Client: What surface does the nanobody cover on this PucR family transcriptional regulator?

The target is: MTSVRAGEITSHVALLAGVPDDVRRGFAAQVLGPVLDHDARSGTGLLETLEVFLDESGSWNRTAARLHLHVNTVRYRIGRVAELTGRDPSSFTDRVDLYLALRSR

The starting binder is: QVQLQESGGGLVQPGSSLRLSCAASGFKFSLPVRHWVRQAPGKGPEWVSIIMAWMLFINYATSVKGRFSISRDNPSKTLYLQMNSLRPEDSAVYYCARGSIEFIDFEITHVHIDYRGQGTQVTVSS

Predicted structure:
């Protein structure tokens, strides 16, 4: 358990650490639950693809290279994430929501 | 629970253009209708195009690339197919559809259609 003082909250990691566990888990469940359910049924790896996509700042080519997938496979998977979550991965604020949901798990 | 209605077909000459529409209605929650497929008499269904949310993925069958353009208007829940430079081999009943796809390498190798509309007839003849 990491202790954080108010004067040291300068990152999203520190900020999220201050959010009650049930609120954080509820946010993640509402945003990402459908993706997790899909992956559990299919084994497709939508969540992993989303994590890399966000980490690569929304770059299709870098995501594909890092995952060793064709770019069309990445585009299809991110399209499925968008349909399942109702979030637009081309929107910065939607990417922030998706990223925070990932970090709130 | 989803009702799909295709429209915009007709009889045209080669080289002409048509725009097909697919209106979705009657569903309580969004089901992603994202494909156009076509079926000529005596032939099996042929996948034509896909569009996913926010245009994140758009692709076409090789036979229509460069001539057809798929689009979607989310507020009106309408899927479109703009067909330019029409050829006699494009003659078919066109359906909008929900389904999944499989890839091998760069190619969509199979499309599993689990729901489609009534279709609209496109006939291209001189």
């Amino acid at each position: 358990m990491t202790s954080v003082r108010a004067g040291e909250i300068t990152s999203h990691v520190a900020l999220l650490a201050g959010v009650p566990d049930d609120v954080r888990r509820g946010f993640a469940a509402q945003v990402l639950g459908p993706v997790l359910d899909h992956d559990a049924r299919s084994g497709t790896g939508l969540l992993e693809t989303l994590e890399v996509f966000l980490d690569e700042s929304g770059s299709w080519n870098r995501t594909a290279a890092r995952l060793h997938l064709h770019v069309n496979t990445v585009r299809y998977r991110i399209g499925r994430v968008a349909e399942l979550t109702g979030r637009d991965p081309s929107s910065f604020t939607d990417r922030v929501d998706l990223y925070l949901a990932l970090r709130s798990r | 629970q989803v009702q799909l209605q295709e429209s915009g077909g007709g009889l045209v000459q080669p080289g002409s253009s048509l725009r097909l529409s697919c209106a979705a209605s009657g569903f309580k929650f969004s089901l992603p209708v994202r494909h156009w497929v076509r079926q000529a008499p005596g032939k099996g269904p042929e996948w034509v195009s896909i569009i996913m949310a926010w245009m994140l993925f758009i692709n076409y069958a090789t036979s229509v690339k460069g001539r057809f353009s798929i689009s979607r208007d989310n507020p009106s829940k309408t899927l479109y197919l703009q067909m330019n430079s029409l050829r006699p081999e494009d003659s078919a009943v066109y359906y909008c559809a929900r389904g999944s796809i499989e890839f091998i390498d760069f190619e969509i190798t199979h499309v599993h259609i689990d729901y489609r509309g009534q279709g609209t007839q496109v006939t291209v003849s001189s």

Consultant: The site includes target W60, a helical stretch from N72 to E83, and loop residues H70 and G86 to S90. Structures and binding changes alike are computed, not measured. Numbering runs sequentially along each chain, with no antibody scheme. Each variant is compared with the template, the best design so far.

Client: Do M52F and F57Y, in the binder's CDR2, weaken or strengthen predicted binding?

Consultant: They weaken it, so the start remains the template. Neither design can be placed reliably on the target, so contacts cannot explain the difference.

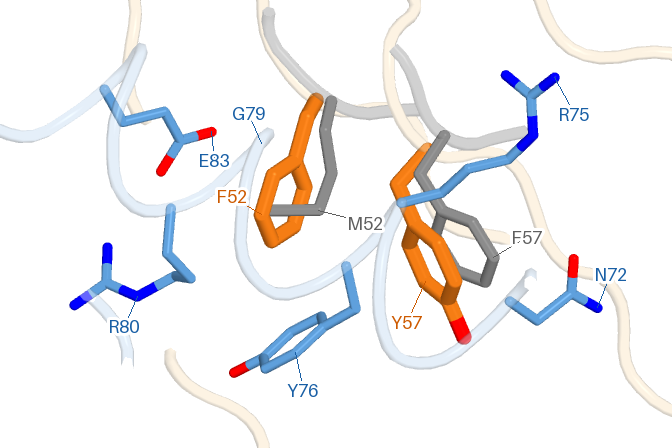
M52F and F57Y near target N72, R75, Y76, G79, R80 and E83, with old side chains gray, new ones orange and target residues blue. The close-ups each come from a single predicted structure, whose polar contacts are dashed; a bond that most other predictions lack is treated as absent in the text.

Client: Is the W54F variant predicted to bind more tightly than the template?

Consultant: Yes, more tightly, and it becomes the template. The binder now has a credible pose, with F54 in CDR2 against target A82, G86, R87 and D88. The smaller ring may fit better where the helix gives way to a loop.

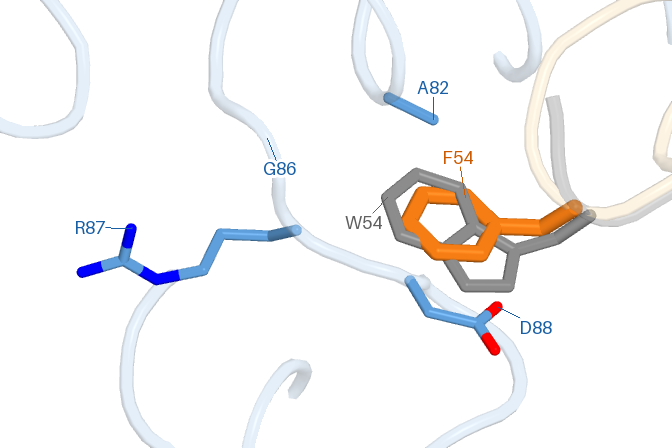
W54F beside target A82, G86, R87 and D88.

Client: Does L56Y, also in CDR2, leave modelled binding unchanged?

Consultant: No, it drops sharply. Binder L56 nestles against target W60, I78, G79 and P89, a largely nonpolar patch. With tyrosine the pose becomes uncertain, perhaps because the larger, hydroxyl-bearing ring suits that patch less well. Leucine stays.

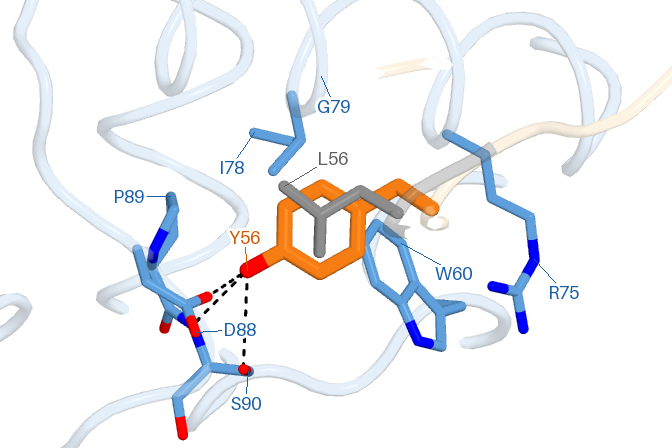
L56Y among target W60, I78, G79 and P89.

Client: True or false: compared with the template, P32K with L56D changes predicted binding very little.

Consultant: False; it deteriorates greatly, and no dependable pose remains. Binder P32, in CDR1, only grazes target E83. Putting a charge on leucine's nonpolar patch is plausibly costly, but the two edits cannot be separated.

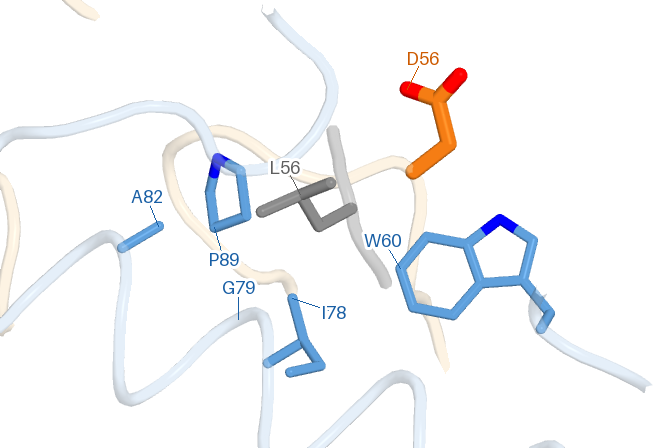
L56D near target W60, I78, G79, A82 and P89.

Client: Does F103M, in CDR3, weaken or strengthen computed binding?

Consultant: It weakens it. Binder F103 rests against target Y76, whereas the methionine variant has no clear placement. A flexible chain may be a poor substitute for contact between two rings.

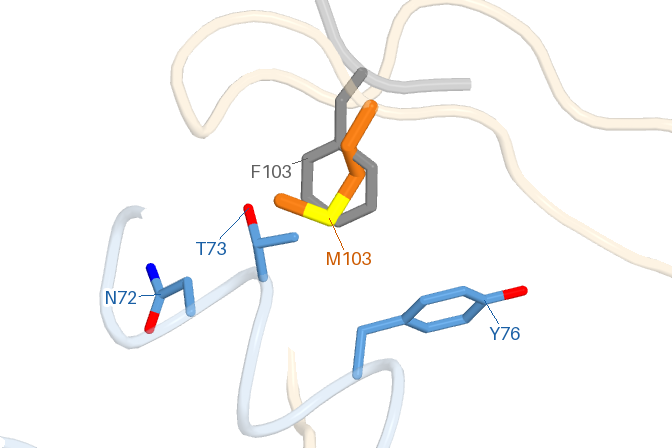
F103M beside target N72, T73 and Y76.

Client: Is the variant with F54M and L56I expected to bind more tightly than the template?

Consultant: No, far less tightly. Binder F54's contacts around target A82 and L56's around target W60 give way to an unresolved pose. Both replacements are hydrophobic, which suggests that shape matters too, though either could be responsible.

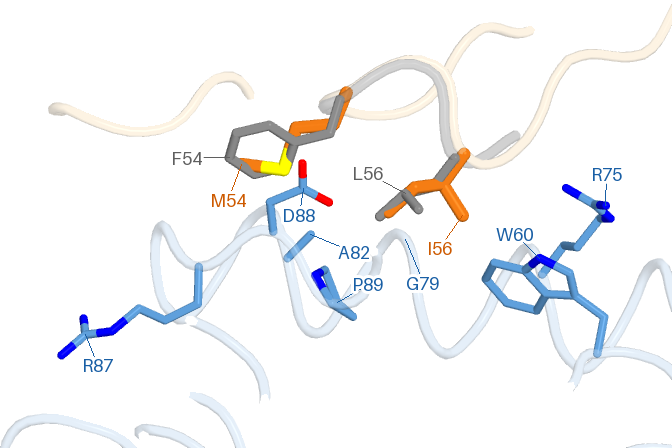
F54M and L56I near target W60, G79, A82, R87, D88 and P89.

Client: Does A53K, in CDR2, leave predicted binding unchanged?

Consultant: No, it goes down. Binder A53 lies against target E83. Lysine could in principle pair with that acid, yet the variant has no reliable pose; there may be too little room for a long side chain.

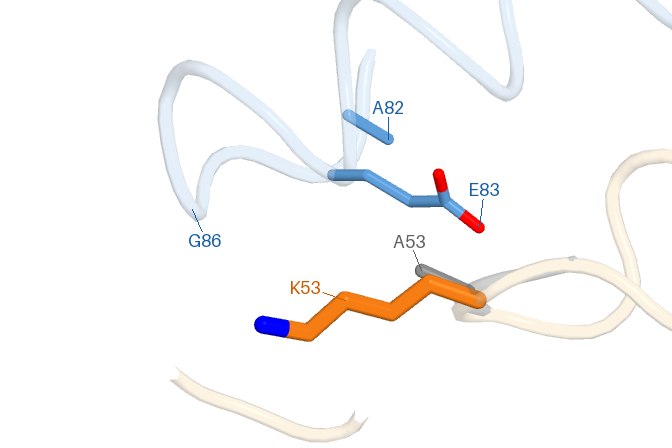
A53K beside target A82, E83 and G86.

Client: True or false: I51R with I101H changes modelled binding very little.

Consultant: False; it deteriorates badly, leaving the placement uncertain. Binder I51, in CDR2, has no consistent target contact, while I101, in CDR3, leans on target Y76. Arginine might disturb the nanobody's own packing, or histidine might suit that ring less well.

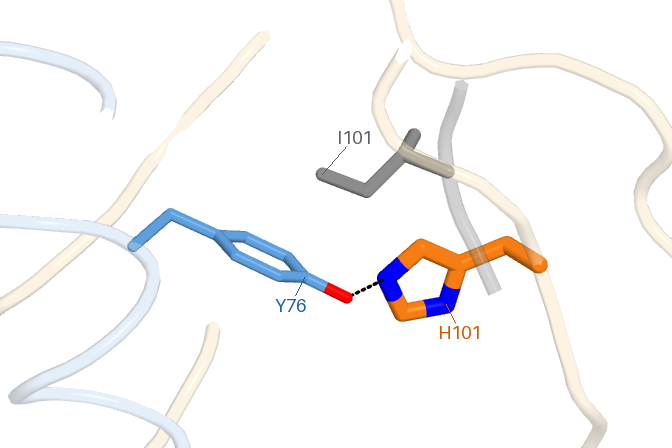
I101H beside target Y76.

Client: Does V33S, in CDR1, weaken or strengthen predicted binding?

Consultant: It strengthens it, and the edit is kept. Valine makes no lasting target contact, but serine hydrogen-bonds to target E83 through both backbone and side chain. Binder L31 also gains contact with target G86. These gains apparently outweigh losing binder R34's salt bridge to E83 and binder F57's contact with target N72.

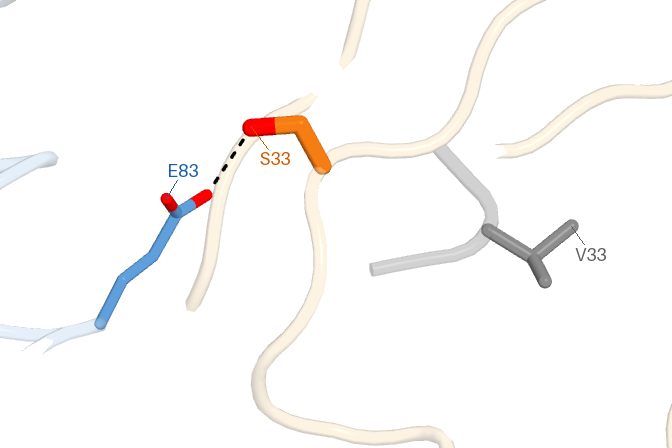
V33S beside target E83, with the old binder laid onto the new pose.

Client: Is the F106D variant predicted to bind more tightly than the template?

Consultant: Yes, and it takes over as template. In CDR3, aspartate keeps phenylalanine's contact with target H70 and adds a hydrogen bond to target N72, so it may suit this polar edge better. Binder F57 returns to N72 and binder I101's backbone bonds to target Y76, while binder D105 loses its backbone bond to target T73.

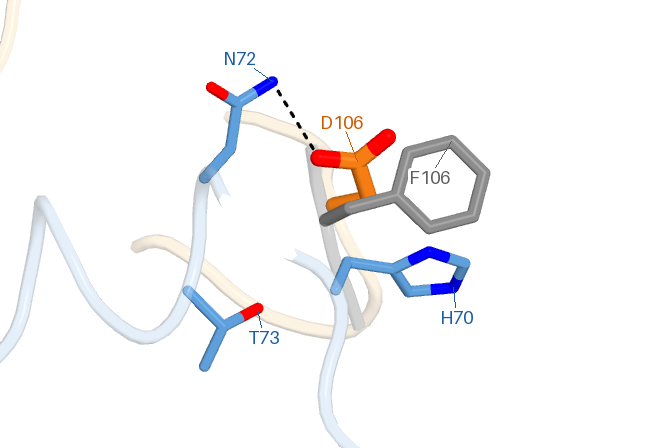
F106D near target H70, N72 and T73.

Client: Do M55G and F103Y together leave computed binding unchanged?

Consultant: No, it goes up, and both carry forward. In CDR2, M55 only brushes target R75, whereas G55 makes a backbone hydrogen bond to it, possibly helped by glycine's flexibility. Binder Y103 keeps the ring's contacts with target N72 and Y76 but loses T73. Neither edit can be credited alone.

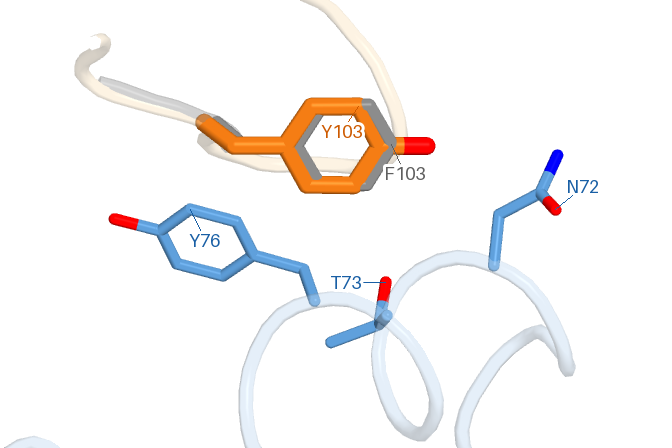
F103Y beside target N72, T73 and Y76.

Client: True or false: F54K with Y103T changes predicted binding very little.

Consultant: False; it deteriorates steeply, with no trustworthy pose. The binder gives up one ring against target A82, R87 and D88 and another against N72 and Y76. Losing those broad packing surfaces is a likely cause, though each edit's share is unknown.

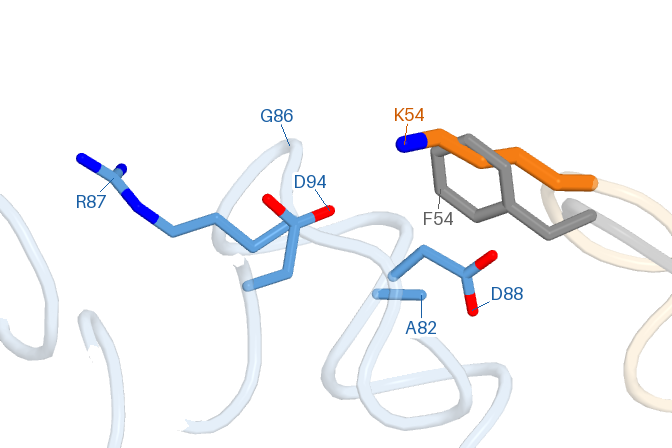
F54K near target A82, G86, R87, D88 and D94.

Client: On the current template, does L56Y weaken or strengthen modelled binding?

Consultant: It weakens it. Tyrosine retains leucine's contacts with target W60, I78 and G79 and its backbone bond to R75. It also reaches target A82, P89 and S90 and hydrogen-bonds to D88 and S90. Elsewhere, binder A53 settles against target E83 and binder F57 leaves target N72. The added contacts don't explain the decline; burying polar groups or shifting the loop may cost more than they return.

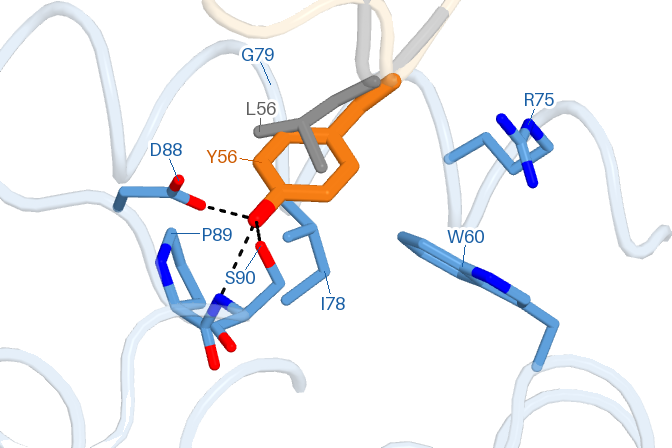
L56Y among target W60, R75, I78, G79, D88, P89 and S90.

Client: Is the variant with I101P and Y103E expected to bind more tightly than the template?

Consultant: No, far less tightly. Both CDR3 positions go from packing against target Y76 to skimming it. Binder I101's backbone bond disappears, as does Y103's contact with target N72. Binder A53 gains packing and a backbone bond with target E83, apparently too little to compensate.

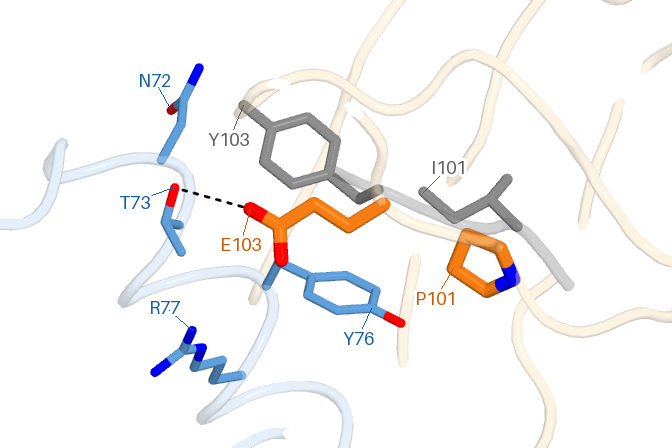
I101P and Y103E near target N72, T73, Y76 and R77.

Client: Does G55P leave predicted binding unchanged?

Consultant: No, it falls a long way. Binder G55's backbone bonds to target R75, and with proline the pose is unresolved. Proline restricts the backbone and lacks an amide hydrogen, either of which could disrupt this part of CDR2.

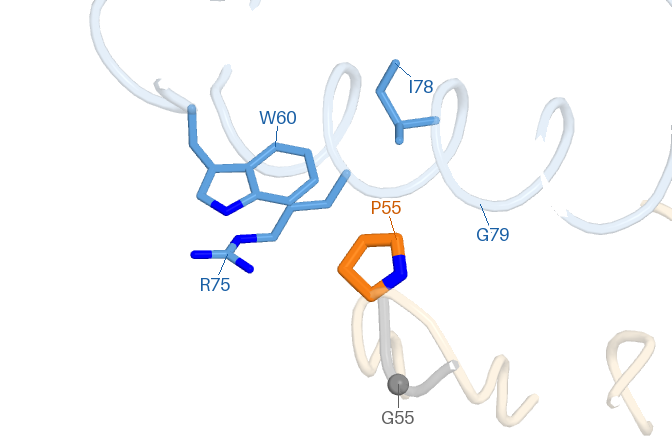
G55P near target W60, R75, I78 and G79.

Client: True or false: L56W changes computed binding very little.

Consultant: False; it deteriorates severely. Tryptophan still meets target W60, I78 and G79 and spreads onto R75, P89 and S90, but the backbone bond to R75 goes. Binder L31, F54 and F57 also lose target G86, R87 and N72, respectively. The bulky ring seems to displace its neighbours.

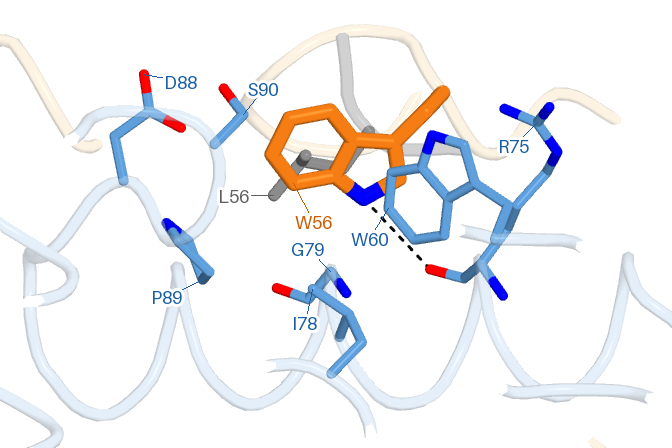
L56W among target W60, R75, I78, G79, P89 and S90.

Client: Does A53R weaken or strengthen predicted binding?

Consultant: It weakens it. Here alanine lightly touches target G79, A82 and E83; arginine presses against E83 without forming a salt bridge. Binder F54 gains target G86, but binder L31 loses it and binder F57 loses target N72. As with lysine, bulk may outweigh a complementary charge.

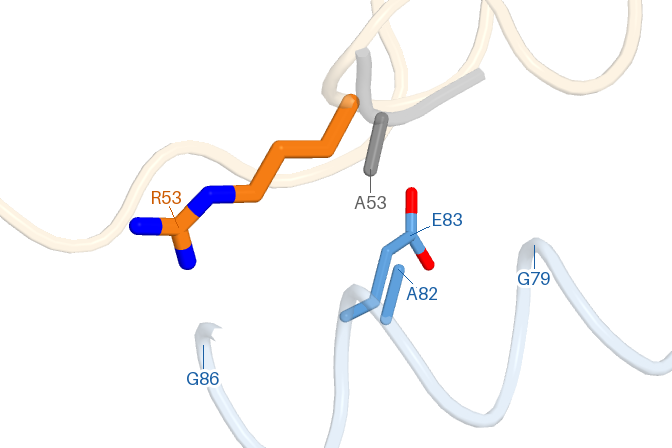
A53R beside target G79, A82, E83 and G86.

Client: Which design ranks best overall?

Consultant: The one carrying V33S, W54F, M55G, F103Y and F106D. It is predicted to bind far better than the start, with a confidently modelled interface.

Its sequence is: QVQLQESGGGLVQPGSSLRLSCAASGFKFSLPSRHWVRQAPGKGPEWVSIIMAFGLFINYATSVKGRFSISRDNPSKTLYLQMNSLRPEDSAVYYCARGSIEYIDDEITHVHIDYRGQGTQVTVSS

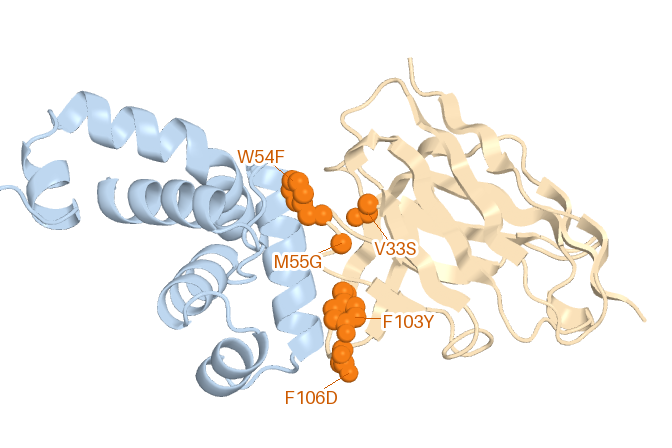
The whole final complex, with the target pale blue, the binder pale orange and side chains that differ from the start as orange spheres.

Client: What does this target want from a binder?

Consultant: The predictions favor a closely fitting, mostly hydrophobic CDR2. Binder F54 covers target A82, R87 and D88, and binder L56 meets target W60, I78 and G79. The backbones of binder G55 and L56 hold target R75. Binder M52, F57, I101 and Y103 gather around target Y76, with an aromatic ring preferred at 103. Small polar side chains are favored at the polar spots: serine at binder 33, near target E83, and aspartate at binder 106, beside target H70.

They disfavor long basic residues at binder 53, proline at 55 and large aromatics at 56, even when those add contacts. Charges at 54, 56 and 103 also look unpromising, although that evidence comes only from paired edits.